# An antibody Fv against an enterococcal DUF4649 domain

The site on this DUF4649 domain-containing protein from Enterococcus poses a mixed chemical problem. Aromatic rings on helices lie next to loops bearing charged side chains, so a binder has to cover nonpolar surface while offering partners to the polar groups it takes out of water. The binder here is an antibody Fv. Every structure and binding outcome below comes from computation, and none has been measured.

Target sequence: MMLEIHYSVAGAEEVKKYDKASDFVGAQYKEVPDLQDNYQVTKVLLDGKEIELDDKTIGGLFNYLNK

Starting Fv: VH: EVQLVESGGGLVQPGRSLRLSCAASGFTFSDFAMHWARQVPGKGLEWVSGISRNGGTTEYADSVKGRFAMSRDNAKNSLYLEMNSLRTEDTALYYCAKGPATTSPPRFYIMFVWGQGTTVTVSS VL: DIQMTQSPSSLSASVGDRVTITCRASQSIEKFLSWYQQKPGKAPKLLINSVSFLQSGVPPWFSGSGSGTDFTLTISSLQPEDFATYYCQQLYSSTGTFGQGTKVEIK

In silico complex, binder last:
């Protein structure tokens, strides 16, 4: 399931893509995670479908997918 | 190469205090959570305490809460454990461990790199 | 406190054997469990994060599975360098509890 993450860093919108949602989850378990937990999430697509988050941060996305 | 070197272990009597130190090198110390863990001979591993990268949050295992105080000095790349009211069951090899660059559970508790340890013996 | 129980406490196996180590939590810890390897006289080494994410440099014959209360570390083809004591750690709560360890000895 392809994951596309739109997030904000210092006011700039960024996009990060992963081939699978599990690739993102694994990347966030690294000693230095790919993305900081406090980055604001503006949109997330999972296989092209937008998902809703209660906590709209990278940390919130991690918790949503790490189940 | 990441290096974590513990010191300050020794033989102490029950009820006394001891201060452990951990000198860190080979990485940006202030970017990472840090932990103390211990290993009792003949028993397994036990997480003791953890501290956020800026020192703003500390957590302790129930077995040491109220007796141990963990701190860090990011300017000196050093981690500390003040152990008060020591008990015989605190006898162990104490490890300094490098955590992740995040403070969020569940990842906070992961210990990526461990030192070689310093021995604390609490005996009459 | 969450209790982590490993089984077996020890085992002997031959090079090439499939080895399975289990870890049971006293309550659900979801997938919040890591595995460590400790060789004699050495500090522990992180093997696996959150059940199944292998650390960089960990051989591909290590794998993990499970969720909730029951978790498994599998060594699909045991190598001479894999004899060690293996520990699980729950990541769910601040007690950071480890299992008591499983010693793997080469027969």
């Amino acid at each position: 399931m392809m994951l596309e993450i739109h997030y904000s860093v210092a006011g700039a919108e960024e996009v990060k893509k992963y081939d699978k949602a599990s690739d993102f989850v694994g990347a966030q378990y690294k000693e230095v995670p790919d993305l900081q937990d406090n980055y604001q999430v503006t949109k997330v697509l999972l296989d092209g479908k937008e998902i809703e988050l209660d906590d709209k941060t990278i940390g919130g996305l991690f918790n949503y997918l790490n189940k | 190469e990441v290096q974590l070197v513990e010191s300050g272990g020794g033989l102490v009597q029950p009820g006394r205090s001891l201060r452990l130190s951990c000198a860190a090198s080979g990485f940006t110390f202030s970017d990472f959570a840090m932990h103390w863990a211990r290993q009792v001979p003949g028993k397994g591993l036990e997480w003791v305490s953890g501290i956020s990268r800026n020192g703003g949050t500390t957590e302790y295992a129930d077995s040491v809460k109220g007796r141990f105080a963990m701190s860090r000095d990011n300017a000196k790349n050093s981690l500390y454990l003040e152990m008060n009211s020591l008990r015989t069951e605190d006898t162990a090899l104490y490890y300094c461990a490098k955590g992740p660059a995040t403070t969020s559970p569940p990842r906070f508790y992961i210990m990526f790199v461990w030192g070689q340890g310093t021995t604390v013996t609490v005996s009459s | 406190d969450i209790q982590m129980t490993q089984s077996p406490s020890s085992l002997s196996a031959s090079v090439g054997d499939r080895v399975t180590i289990t870890c049971r939590a006293s309550q659900s810890i979801e997938k919040f469990l890591s595995w460590y390897q400790q060789k004699p006289g050495k500090a522990p080494k992180l093997l696996i994060n959150s059940v199944s994410f292998l650390q960089s440099g960990v051989p591909p014959w290590f794998s993990g599975s499970g969720s909730g209360t029951d978790f498994t570390l599998t060594i699909s083809s045991l190598q001479p360098e894999d004899f060690a004591t293996y520990y699980c750690q729950q990541l769910y709560s601040s007690t950071g509890t480890f299992g008591q360890g499983t010693k793997v000895e080469i027969k």

Residues are numbered sequentially along each chain, not by an antibody scheme. Binder residues are marked heavy-chain or light-chain. Each variant is built on, and compared with, the best design so far, called the incumbent.

In the starting model, CDR-H3 reaches from target K30 and E31 across to target Y29, D37 and F62. CDR-H1 meets target E31 and V32, while CDR-L2 and the adjoining framework lie against the helix carrying target V25, G26 and Y29.

## The loops around target E31, D37 and Y29

Heavy-chain F32R/S104Y likely makes the Fv a looser binder than the incumbent, which is still the starting design. In CDR-H1, heavy-chain F32 packs against target E31 and V32. Arginine keeps the E31 contact and adds a salt bridge, but lets go of V32. In CDR-H3, tyrosine replaces the hydrogen bond from heavy-chain S104 to target D37 with packing. Target Y29 also loses its contact with heavy-chain P106 and its backbone hydrogen bond with light-chain N49. The new ion pair apparently does not cover these losses, though the two mutations cannot be judged separately.

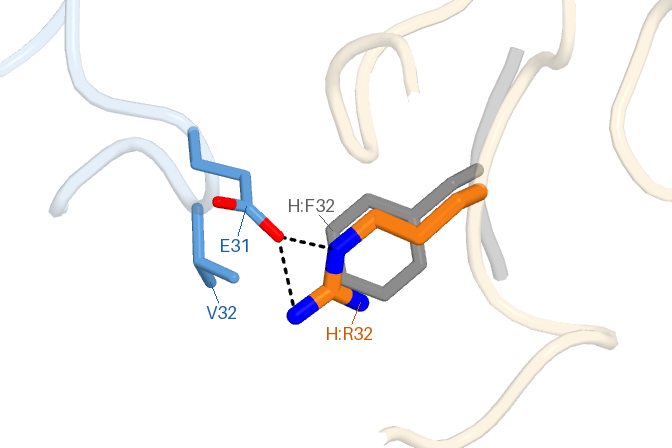
Heavy-chain F32R beside target E31 and V32, with the old side chain gray, the new one orange and the target's residues blue. These views use one predicted model apiece and draw its polar contacts as dashes; only those that persist from model to model count as bonds in the text.

In the modelled complex, the light-chain F32E variant binds about as favorably as the incumbent. This CDR-L1 phenylalanine only grazes target Y29 and N66, whereas glutamate hydrogen bonds to both. Meanwhile, Y29 loses its hydrogen bond with light-chain S50 and its packing with heavy-chain P106. The gains and losses plausibly cancel, and the mutation is not kept.

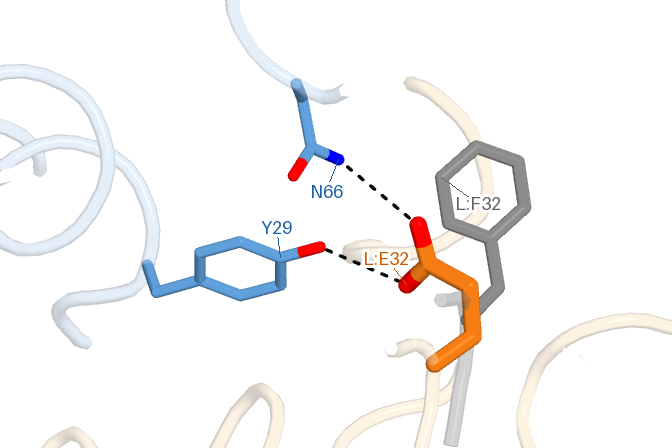
Light-chain F32E with target Y29 and N66.

For light-chain S50L, the predicted binding outlook is strongly negative. The CDR-L2 serine both packs against target Y29 and hydrogen bonds to it, and leucine can only pack. Light-chain F53 also comes off Y29, although heavy-chain T102 picks up a contact with target P33. A small hydroxyl seems to suit this spot beside the tyrosine better than a branched hydrocarbon, which may crowd its neighbors.

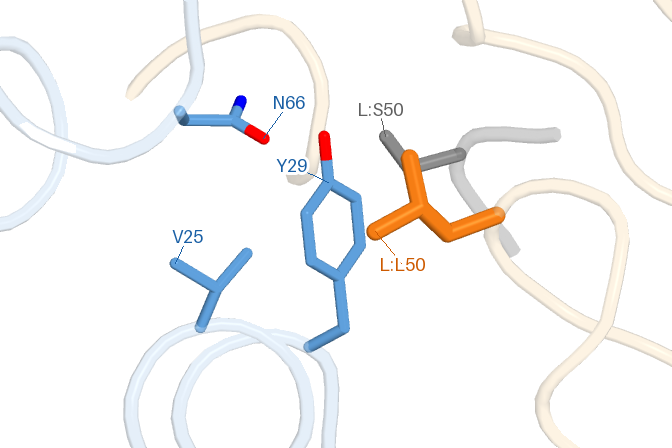
Light-chain S50L with target V25, Y29 and N66.

With heavy-chain F112G, predicted binding drops sharply. The phenylalanine, near the end of CDR-H3, lies against target K30 and E31, whose side chains offer nonpolar stems beneath their charged tips. The variant cannot be placed reliably on the target, so its contacts are unknown. Glycine removes the ring and frees the backbone, and either effect could be costly.

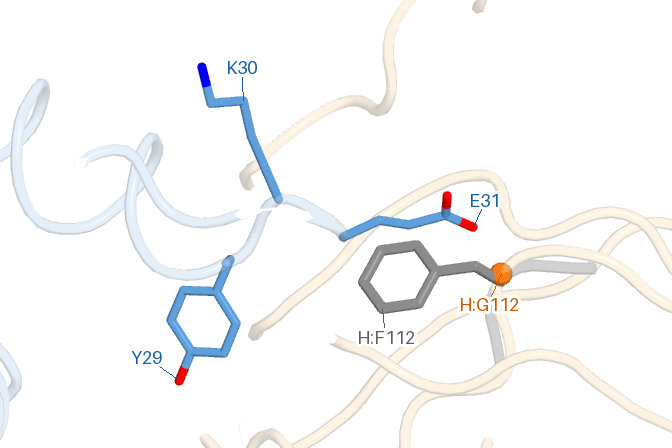
Heavy-chain F112G with target Y29, K30 and E31.

When it comes to heavy-chain F32Y with light-chain F53Y, modelled binding gets worse. Each mutation adds a hydroxyl to a ring, and each ring keeps its partners: target E31 and V32 for the heavy-chain residue, and target V25, G26 and Y29 for the light-chain residue in CDR-L2. Neither hydroxyl gains a hydrogen bond to the target, and the one between heavy-chain S104 and target D37 disappears. Burying an unpartnered polar group may carry a penalty, but which mutation matters is unresolved.

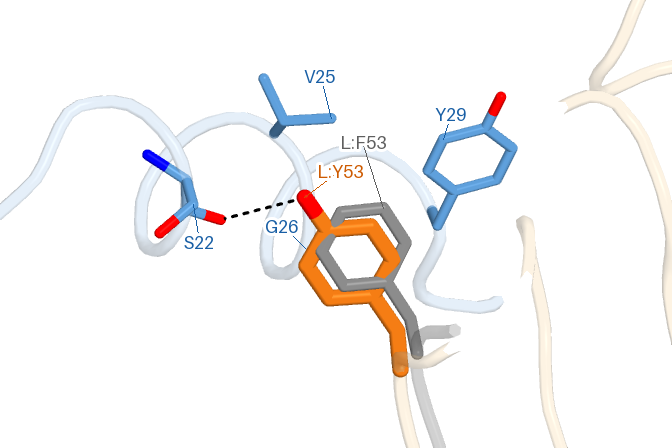
Light-chain F53Y with target S22, V25, G26 and Y29.

## CDR-H3 along target E31, Y29 and F62

Under heavy-chain P100A/P106W, predicted affinity falls steeply. Heavy-chain P100 only brushes target K30 and E31, and alanine retains a faint contact with E31. Heavy-chain P106 rests against target Y29 and F62, but the much larger tryptophan leaves both and merely skims target N63. Proline rings pair well with aromatic faces and also restrain the backbone, so replacing two of them may cost both packing and loop shape.

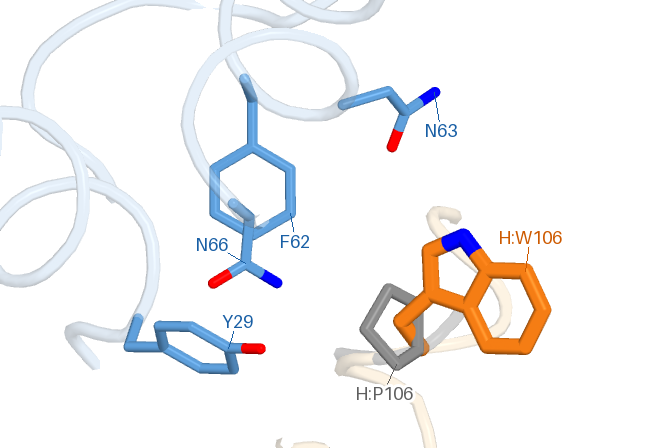
Heavy-chain P106W with target Y29, F62, N63 and N66.

Heavy-chain G99E likely makes the Fv a far looser binder than the incumbent. This glycine at the base of CDR-H3 makes only marginal contact with target E31, and the variant has no dependable bound model. The old contact does not explain so large an effect. The loop may have no room for a side chain here, or the added negative charge may be unwelcome near E31.

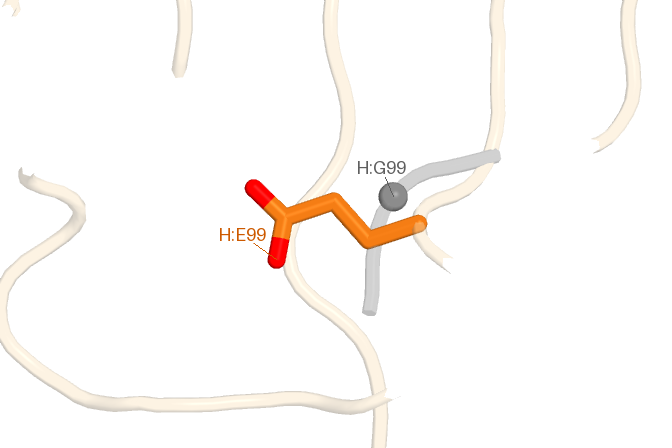
Heavy-chain G99E, laid onto the earlier design's pose, with no target residue close enough to be drawn.

In the modelled complex, the heavy-chain P106S/I110E variant binds much less favorably than the incumbent. Both original residues pack against target Y29, and the proline also reaches target F62. The variant's position on the target is too uncertain to assign contacts. Two nonpolar side chains beside an aromatic surface have become polar, one of them charged, which is a plausible cause, though their shares are unknown.

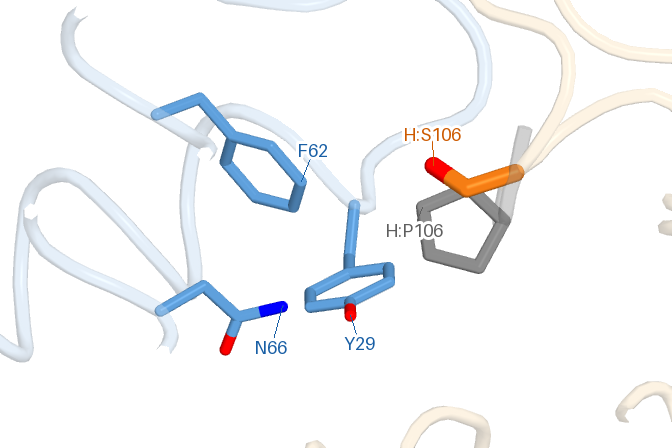
Heavy-chain P106S with target Y29, F62 and N66.

The computed outlook for heavy-chain R107L is strongly negative. This arginine in the middle of CDR-H3 packs against target Y29 and F62, forms a salt bridge with target D37 and hydrogen bonds to the backbone of target Q28. With leucine, no trustworthy complex emerges. Leucine can supply nonpolar surface but neither polar interaction, which suggests that packing alone is not enough here.

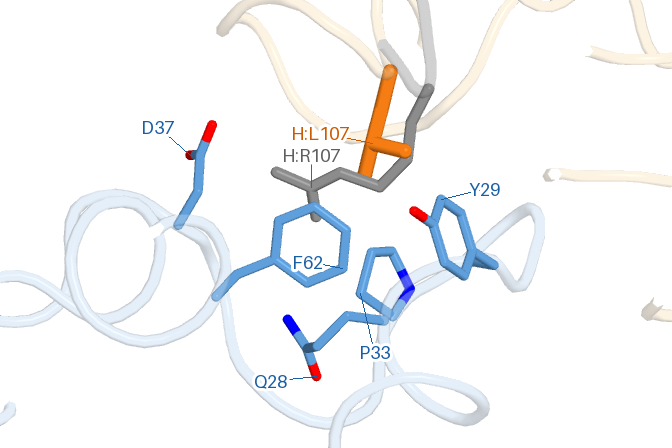
Heavy-chain R107L with target Q28, Y29, P33, D37 and F62.

With heavy-chain R107K, predicted binding goes down. Lysine preserves the packing against target Y29 and F62 and the salt bridge to target D37, but loses the hydrogen bond to the target Q28 backbone. The loss is smaller than with leucine, suggesting that a long, positively charged side chain does part of the job. Arginine's broad guanidinium group can engage the carboxylate and the backbone at once, which probably accounts for its advantage.

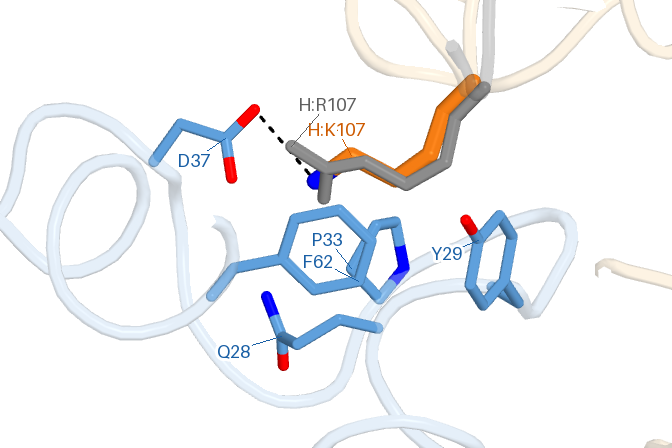
Heavy-chain R107K with target Q28, Y29, P33, D37 and F62.

## CDR-H1 and the light-chain framework

As for heavy-chain F32M with light-chain N49H, computed binding gets much worse. Methionine replaces the flat ring over target E31 and V32 with a flexible chain. Histidine replaces a framework asparagine that packs against target Y29 and hydrogen bonds to its backbone. The variant yields no reliable arrangement of the complex. A bulkier imidazole may not reproduce the amide's bonding geometry, but the loss could come from either mutation or both.

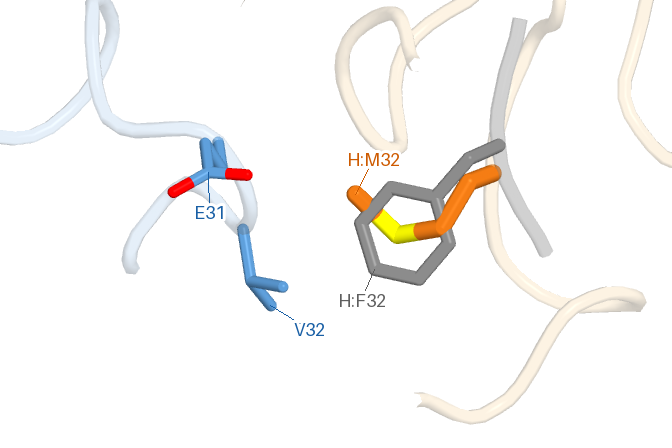
Heavy-chain F32M with target E31 and V32.

## The CDR-H3 tip and its flanks

Under heavy-chain S104L/Y109L, predicted affinity goes up, and this variant becomes the incumbent. At heavy-chain 104, leucine gives up serine's hydrogen bond to target D37 and packs against that residue instead. Heavy-chain 109 has no persistent target contact as either tyrosine or leucine. The serine's bond may be dispensable because heavy-chain T102 and R107 also supply polar partners to D37. Packing alone is not a full explanation, since tyrosine at 104 also packs there in a variant predicted to bind less well. The gain belongs to the pair, and may partly reflect loop shape.

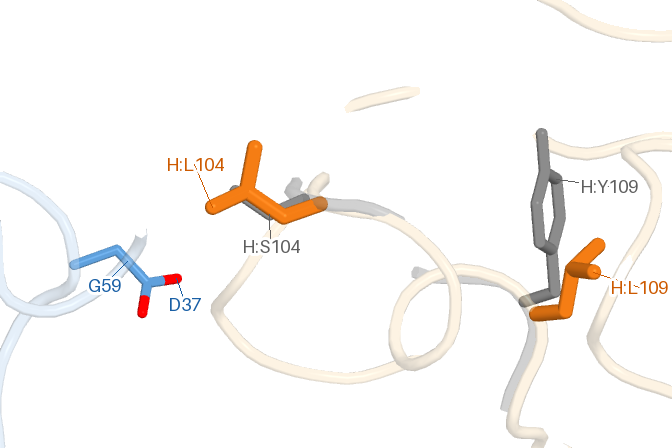
Heavy-chain S104L/Y109L with target D37 and G59.

Heavy-chain T103N likely makes the Fv a tighter binder than the incumbent, and it is carried forward along with both leucines. Neither threonine nor asparagine touches the target consistently, so the contacts do not explain the gain. Asparagine fits turns more readily than the beta-branched threonine, and might help the CDR-H3 tip adopt its bound shape.

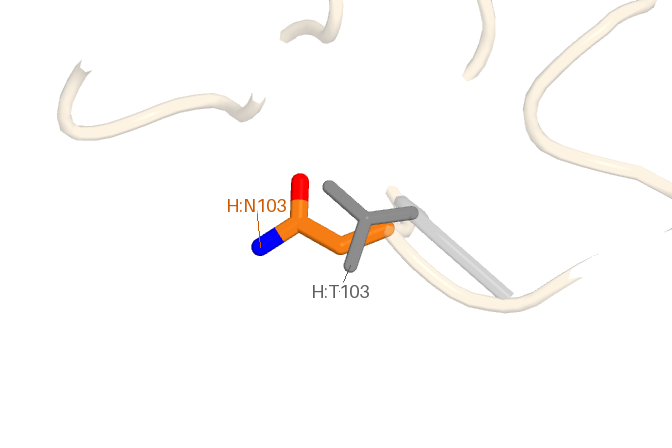
Heavy-chain T103N, with no target residue close enough to be drawn.

In the modelled complex, the heavy-chain L104I/F112M variant binds far less favorably than the incumbent. Isoleucine still packs against target D37, as leucine does. Methionine at heavy-chain 112 keeps the contact with target E31 but loses target K30. Together with the glycine variant, this is consistent with a need for a broad ring across both residues. However, isoleucine's branching next to the backbone could also disturb the loop.

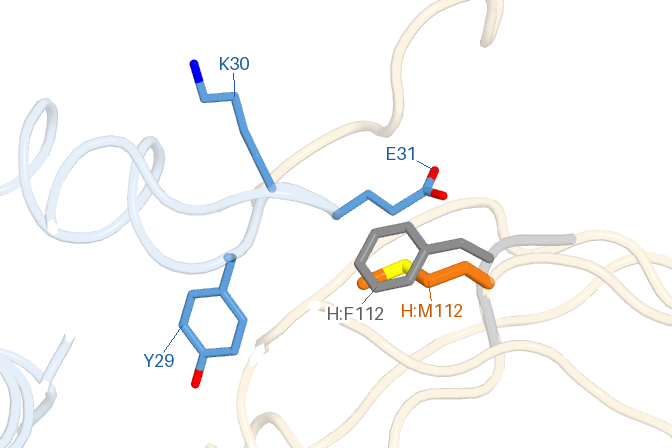
Heavy-chain F112M with target Y29, K30 and E31.

For heavy-chain A101T, the predicted outlook is negative. Like alanine, threonine at this CDR-H3 position forms a backbone-to-backbone hydrogen bond with target E31 and packs against target V32. Heavy-chain P100 even gains packing against E31, so the contacts do not account for the decline. One possibility is that a branched side chain fits awkwardly where the two backbones come so close.

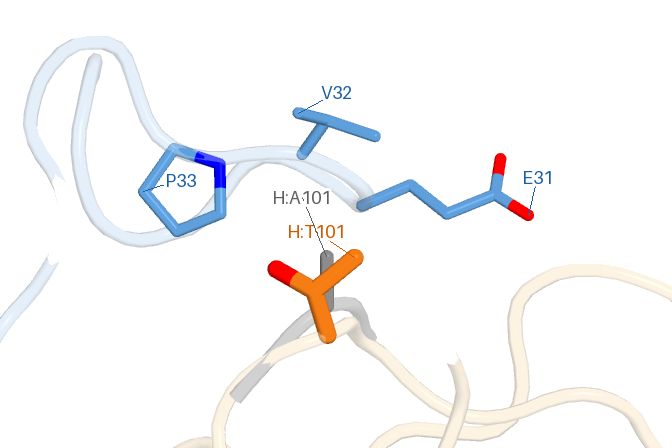
Heavy-chain A101T with target E31, V32 and P33.

With heavy-chain P106R, predicted binding falls sharply. In the incumbent the proline packs against target Y29, while arginine makes only glancing contact with it. This single mutation isolates position 106 and agrees with the tryptophan and serine variants. Proline's compact ring, its restraint on the backbone, or both appear hard to replace.

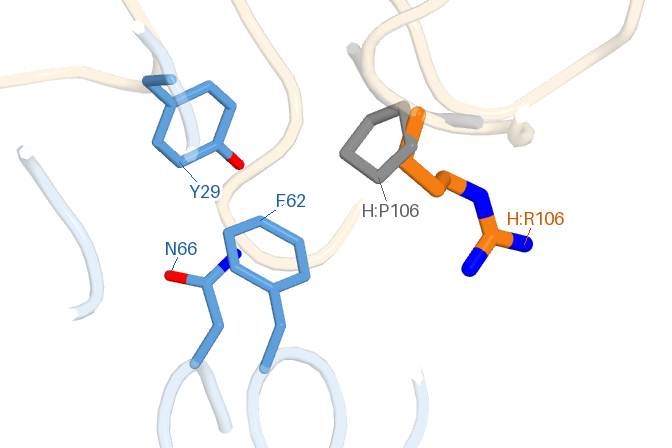
Heavy-chain P106R with target Y29, F62 and N66.

## The whole interface

The best design overall carries heavy-chain T103N/S104L/Y109L. It is predicted to bind far better than the starting Fv, and its interface is modelled with confidence.

Final Fv: VH: EVQLVESGGGLVQPGRSLRLSCAASGFTFSDFAMHWARQVPGKGLEWVSGISRNGGTTEYADSVKGRFAMSRDNAKNSLYLEMNSLRTEDTALYYCAKGPATNLPPRFLIMFVWGQGTTVTVSS VL: DIQMTQSPSSLSASVGDRVTITCRASQSIEKFLSWYQQKPGKAPKLLINSVSFLQSGVPPWFSGSGSGTDFTLTISSLQPEDFATYYCQQLYSSTGTFGQGTKVEIK

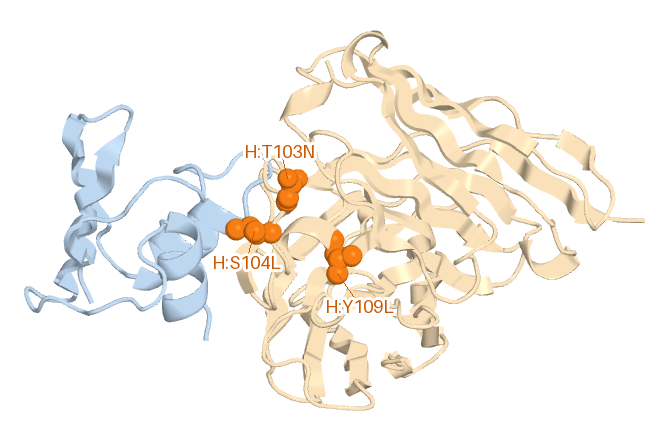
The final complex, with the target pale blue, the binder pale orange and the side chains that differ from the start as orange spheres.

The predictions favor a binder that surrounds target Y29 with close-fitting partners. Heavy-chain P106 and I110 and light-chain F53 provide nonpolar surface, while light-chain N49 and S50 provide small hydrogen-bonding groups. Arginine is favored at heavy-chain 107, where it links target Q28, Y29, D37 and F62. Along target K30 to V32, the favored design keeps phenylalanines at heavy-chain 32 and 112, the heavy-chain K98 salt bridge to E31, and small residues at heavy-chain 99 and 101. The single mutations give the clearest support for heavy-chain G99, A101, P106, R107 and F112 and light-chain S50. Heavy-chain K98 and T102 are untested, and the other contacts just named are changed only in pairs.

The predicted gains lie in CDR-H3, with leucines at 104 and 109 together and asparagine at 103, while heavy-chain T102 and R107 still satisfy target D37. The models disfavor adding bulk at the small positions, replacing heavy-chain P106, removing the ring at heavy-chain 112, and adding a polar contact at the price of established packing around target Y29.